Designing a minibinder against a cystatin-like protein

A tryptophan is the most distinctive residue of this site on a cystatin-like protein from Callorhinchus milii. Its broad indole ring offers both a surface for packing and a hydrogen-bond donor. Nearby lie a nonpolar patch and a helix bearing a glutamate and a lysine. The binder has 65 residues in three helices. All structures and effects described here are computed predictions, and none comes from a binding experiment.

Target sequence: MANKWLWLSIAFSVAFCHPSTDDQPMVGVAIRIDPTSAEAQKAAQYAMKEYNKNCNSSYLLNMISIVSAKSQIVAGLKYYLTVQVEETNCLCGSNGTLEHCSPRYGGYGKVLLCDFQVYYIPWLDSVELIASNCQA

Starting binder: SDEELLQALEKFKRSARENGYSIRKVIMLAMFFEDELRAKGTEMAEKVIPQLKQFVADYVAENLQ

At the start, binder residues A8, K11, F12, L29, F32, F33 and E36 surround the target's tryptophan, W123. The binder's first helix also reaches target E39, K42 and Y120, while its second covers the nonpolar patch of target V27, I73, A75 and L77. Each step edits the current lead, meaning the best design so far.

The first step makes L29F and L64M. Binder L29, in the second helix, rests against target G76, L77 and W123, while L64, in the third, has no lasting contact. The pair is predicted to be harmful and is dropped. The variant cannot be placed reliably on the target, so its contacts are unknown. A rigid ring may crowd the space that leucine fills, but neither edit is tested alone.

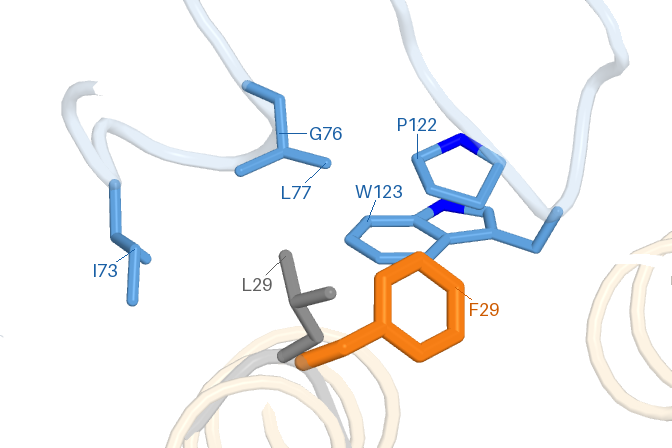
L29F laid onto the earlier pose near target G76, L77 and W123, with the old side chain gray, the new one orange and target residues blue. Here and below, any dashes link polar atoms that lie close in one sampled model; the text goes by what most predictions agree on, which may be fewer bonds.

Next comes N19F, in the first helix, where the asparagine touches target E39 and hydrogen-bonds to K42. Predicted affinity is much higher, and this becomes the current lead. The phenylalanine lies against target A38, E39, K42 and Y120. Even charged side chains have nonpolar stems, and covering these along with an alanine and an aromatic ring probably outweighs the lost hydrogen bond.

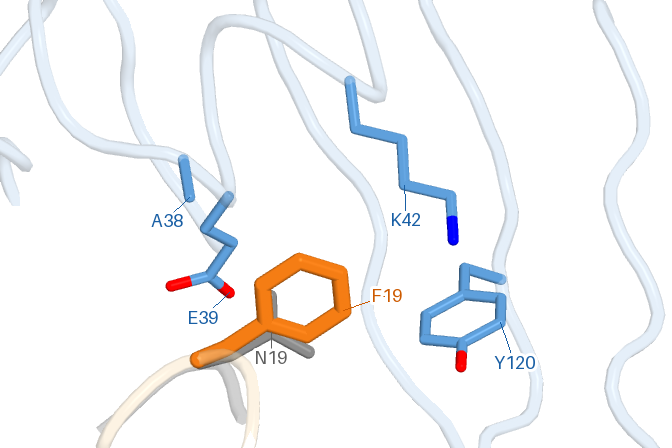
N19F with target A38, E39, K42 and Y120.

S15D and F32Y follow together. Binder S15 hydrogen-bonds to target Y120, and binder F32 sits among target V27, I73, A75 and W123. The edits are expected to reduce affinity and are not kept. Aspartate preserves the hydrogen bond, but tyrosine loses target V27, and binder K11 lets go of target W123, L124 and D125. Either edit could carry a cost by drawing a more polar group out of water.

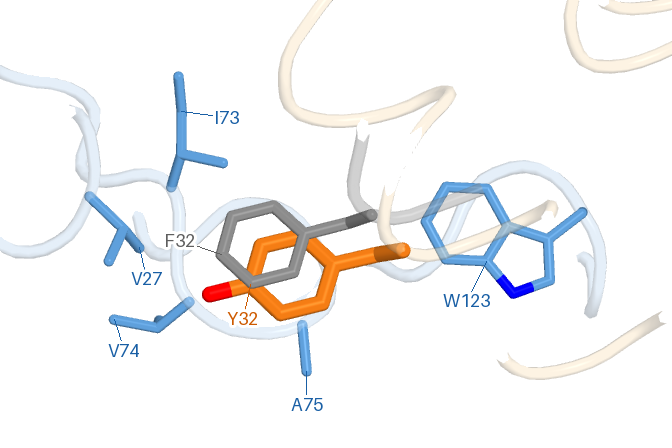
F32Y with target V27, I73, A75 and W123.

F33N replaces a second-helix ring that leans on target W123. This variant is predicted to bind more weakly, so F33 stays. Asparagine still reaches the tryptophan, but a small polar amide is probably a poorer partner for an indole than a phenyl ring is. A contact can survive while its quality falls.

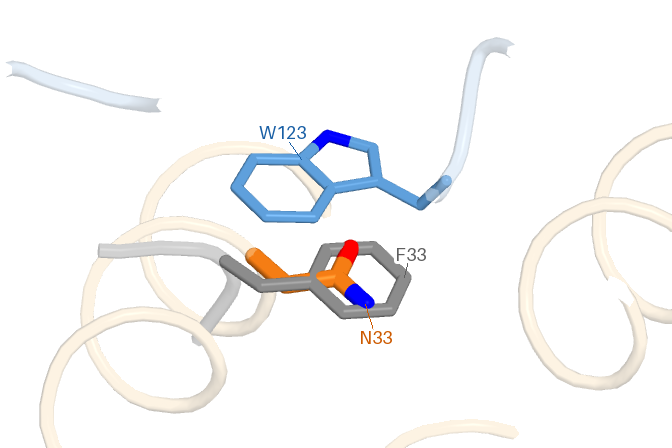
F33N beside target W123.

The next step combines A8Q and M28L. In the current lead, binder A8 touches target W123 and binder M28 touches target I73. The combination is predicted to boost binding, and both edits are carried forward. Glutamine spans target W123 and L124, while leucine meets target P25, M26, V27 and I73. Binder R24 also gains a hydrogen bond to the backbone of target P25. Broader packing is the likely reason, though the credit cannot be divided between the edits.

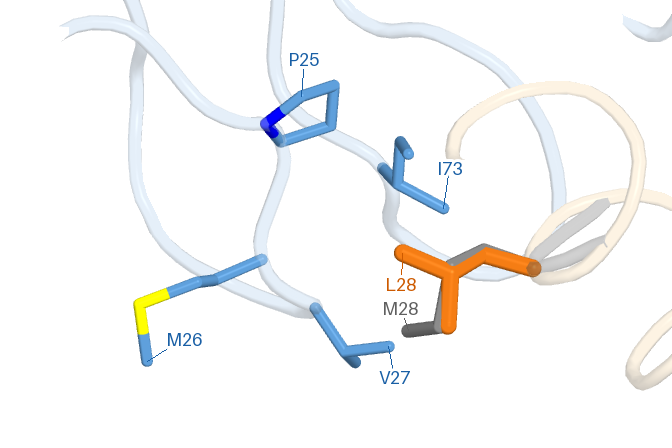
M28L with target P25, M26, V27 and I73, the old binder laid onto the new pose.

R24Y is paired with F55Y. Besides making that backbone hydrogen bond, binder R24 lies against target F16 and P25; F55, in the third helix, has no regular partner on the target. The pair is predicted to be harmless but brings no gain, and the current lead stands. Binder Y24 touches target V14, A15, Q24 and P25 and hydrogen-bonds to the backbone of A15, apparently trading one set of interactions for a comparable one.

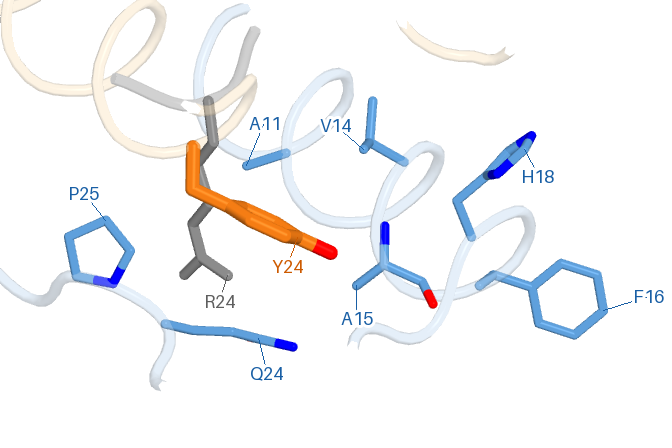
R24Y with target V14, A15, F16, Q24 and P25.

Y21K is then tried with F32Y. Binder Y21, in the loop between the first two helices, rests on target L77, and binder F32 still bridges the nonpolar patch and target W123. Predicted affinity is far lower, and both edits are discarded. The lysine finds no stable contact, the new tyrosine again misses target V27, and the binder shifts so that its F19 leaves target A38, K42 and Y120. The loop's ring may help hold the first helix in place, although F32Y could share the blame.

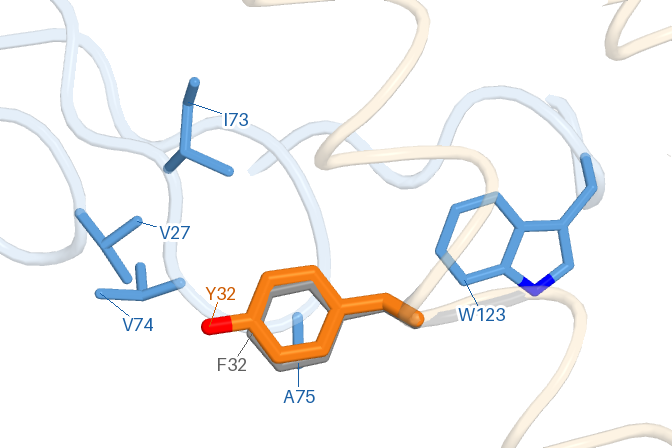
F32Y with target V27, I73, A75 and W123, the old binder laid onto the new pose.

F19L and A39P come next. Binder F19 contacts target A38, E39, K42 and Y120, whereas binder A39, in the second helix, is off the interface. These edits are predicted to diminish binding and are dropped. Leucine fails to reach target Y120, the binder moves, and its E18 loses a salt bridge to target K42. This suggests that the ring's reach matters, but proline lacks a backbone NH and may also disturb its helix.

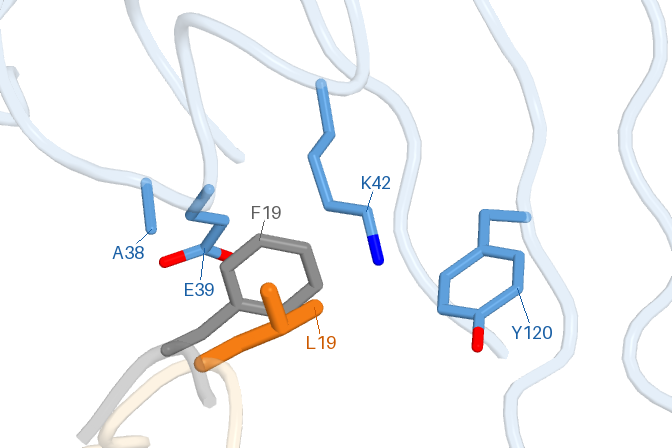
F19L with target A38, E39, K42 and Y120.

R14W changes a first-helix arginine that only grazes target D125. Predicted affinity is about the same, and the edit is not adopted. The tryptophan merely brushes target Y120, while the binder's E18 salt bridge and its K11 contact with target L124 disappear. A large ring seems to add little where it has so little to lie against.

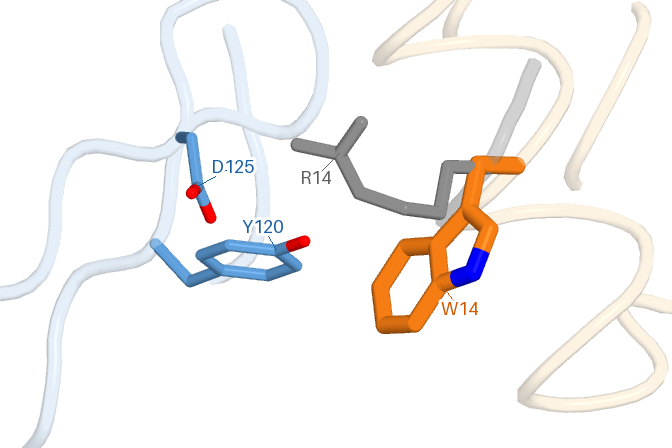
R14W near target Y120 and D125.

F33Y adds a hydroxyl to a binder ring that lies against target W123. The edit is predicted to be harmless, with no advantage, so the current lead keeps F33. Tyrosine maintains the tryptophan contact. Set beside F33N, this suggests that the aromatic ring is the useful feature and that a polar tip is tolerated.

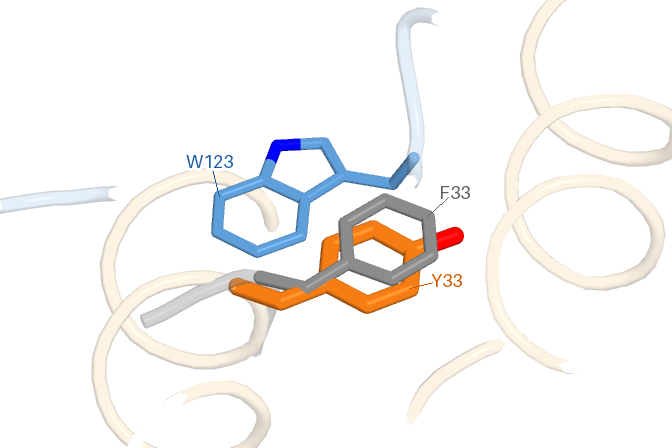
F33Y beside target W123.

Another step makes Q8F and K25L. Binder Q8 touches target W123 and L124. Binder K25, in the second helix, forms a salt bridge with target E39, hydrogen-bonds to S71 and lies along L77. The variant is predicted to bind more weakly and is set aside. Phenylalanine keeps the glutamine's partners, while leucine settles against target P25 and I73 and makes neither polar interaction. Losing the lysine's charged tip is the more evident explanation, though it is not isolated.

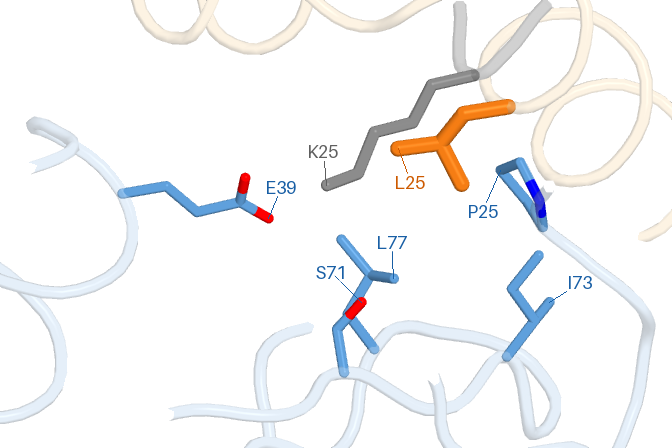
K25L with target P25, E39, S71, I73 and L77.

K25Y and D35E alter that same lysine and a second-helix aspartate that pairs with target K4. They are expected to reduce affinity, and neither is kept. Tyrosine retains the hydrogen bond to target S71 and touches P25, I31, I73 and L77, but it cannot replace the charge facing E39. The new glutamate has no lasting contact. The extra packing apparently does not repay the lost salt bridges.

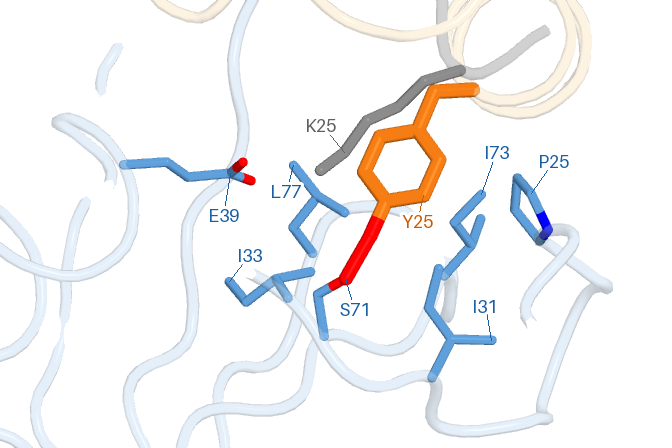
K25Y with target P25, I31, E39, S71, I73 and L77.

V26L and F32T both fall in the second helix. Binder V26 has no consistent contact, while F32 touches target V27, I73, A75 and W123. The pair is predicted to be helpful and gives the new current lead. Binder L26 stays off the target, and threonine keeps only target A75. Binder Y21 gains target E39, but binder L29 loses its contact with target W123 and binder E36 its hydrogen bond to that ring. These contacts do not readily explain the gain; either edit might change how the helix seats.

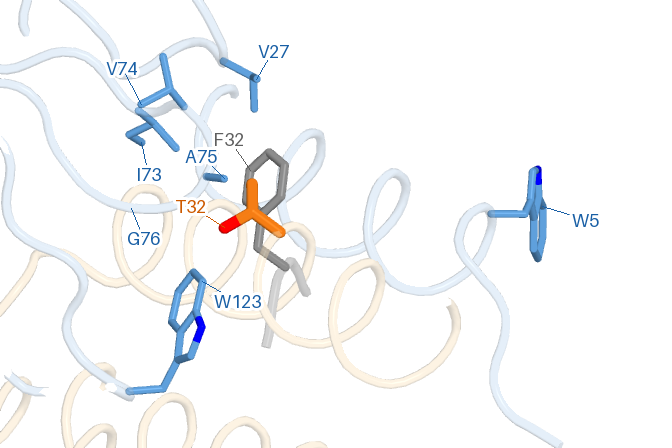
F32T with target V27, I73, A75 and W123.

K25E and T32A change the binder lysine that pairs with target E39 and the threonine that touches target A75. They are predicted to diminish binding sharply and are rejected. The glutamate touches target I73 but brings its negative charge close to E39, alanine only skims target A75 and W123, and binder R24 and L28 lose their packing against target P25. Charge repulsion is a plausible cause, consistent with the milder losses in variants carrying a neutral residue at binder position 25, although T32A may contribute.

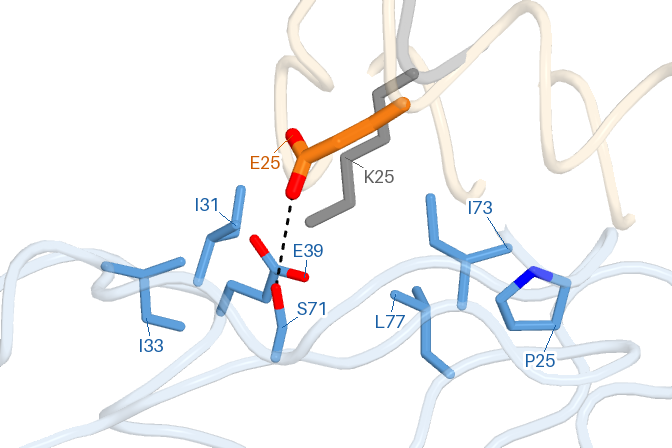
K25E with target P25, E39, S71, I73 and L77.

K11F is combined with Y21R. Binder K11 lies across target W123, L124 and D125, and binder Y21 now touches target E39 and L77. The edits are predicted to be very harmful, and the current lead is retained. No dependable bound arrangement emerges, so contacts cannot explain the result. Both variants that put a positive residue at binder position 21 fare badly, which points toward the tyrosine's importance without proving it.

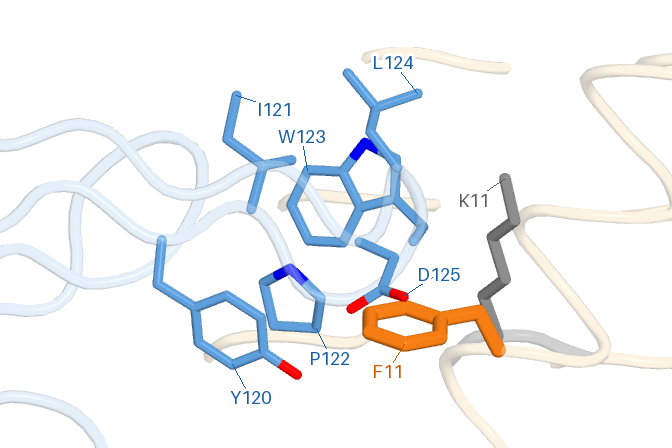
K11F laid onto the earlier pose near target W123, L124 and D125.

Q8E and T32G replace the binder glutamine on target W123 and L124 and the threonine on target A75. Predicted affinity is essentially unchanged, and the edits are not carried forward. Glutamate keeps the glutamine's partners, while glycine hardly reaches target W123. Unless the edits offset each other, a side chain at binder position 32 contributes little, which also makes K25E the likelier cause of the earlier loss with T32A.

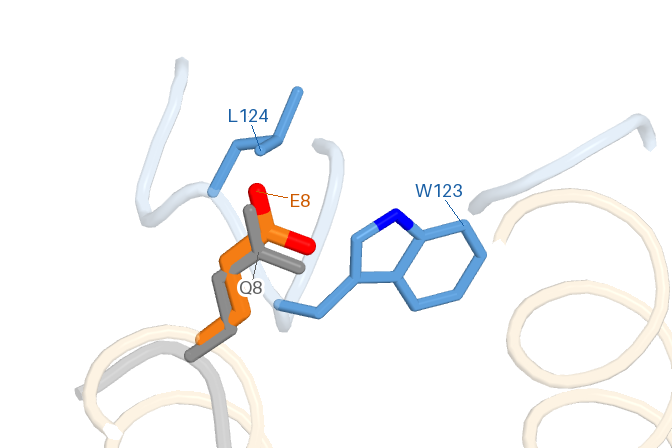
Q8E with target W123 and L124.

The best design overall carries A8Q, N19F, V26L, M28L and F32T. It is predicted to bind much more tightly than the starting binder, and its interface is modelled with confidence.

Final binder: SDEELLQQLEKFKRSAREFGYSIRKLILLAMTFEDELRAKGTEMAEKVIPQLKQFVADYVAENLQ

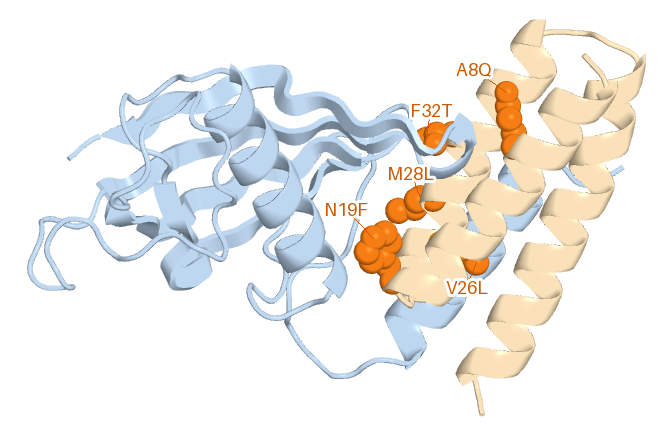
The whole final complex, with the target pale blue, the binder pale orange and the side chains that differ from the start as orange spheres.

The predictions favor an aromatic ring at binder position 19, lying against target A38, E39, K42 and Y120; this is the only gain traced to a single edit. They also favor a ring at binder position 33, either phenylalanine or tyrosine, against target W123, which binder Q8, K11, F12 and E36 help to enclose. Paired edits support lysine at binder position 25 for target E39 and S71, tyrosine at 21 for target L77, and leucine at 28 for target P25, M26, V27 and I73. Binder position 32 can be small, at least alongside L26. In the final model, the binder's second and third helices also gather around target W7, and binder D35 pairs with target K4.

The predictions disfavor a small polar residue at binder position 33 and, with the caution that paired edits require, a positive residue at 21, loss or especially reversal of the charge at 25, phenylalanine at 29 and tyrosine at 32. Added bulk alone is not enough: the favored binder puts rings where they have a surface to cover and keeps a positive charge facing target E39.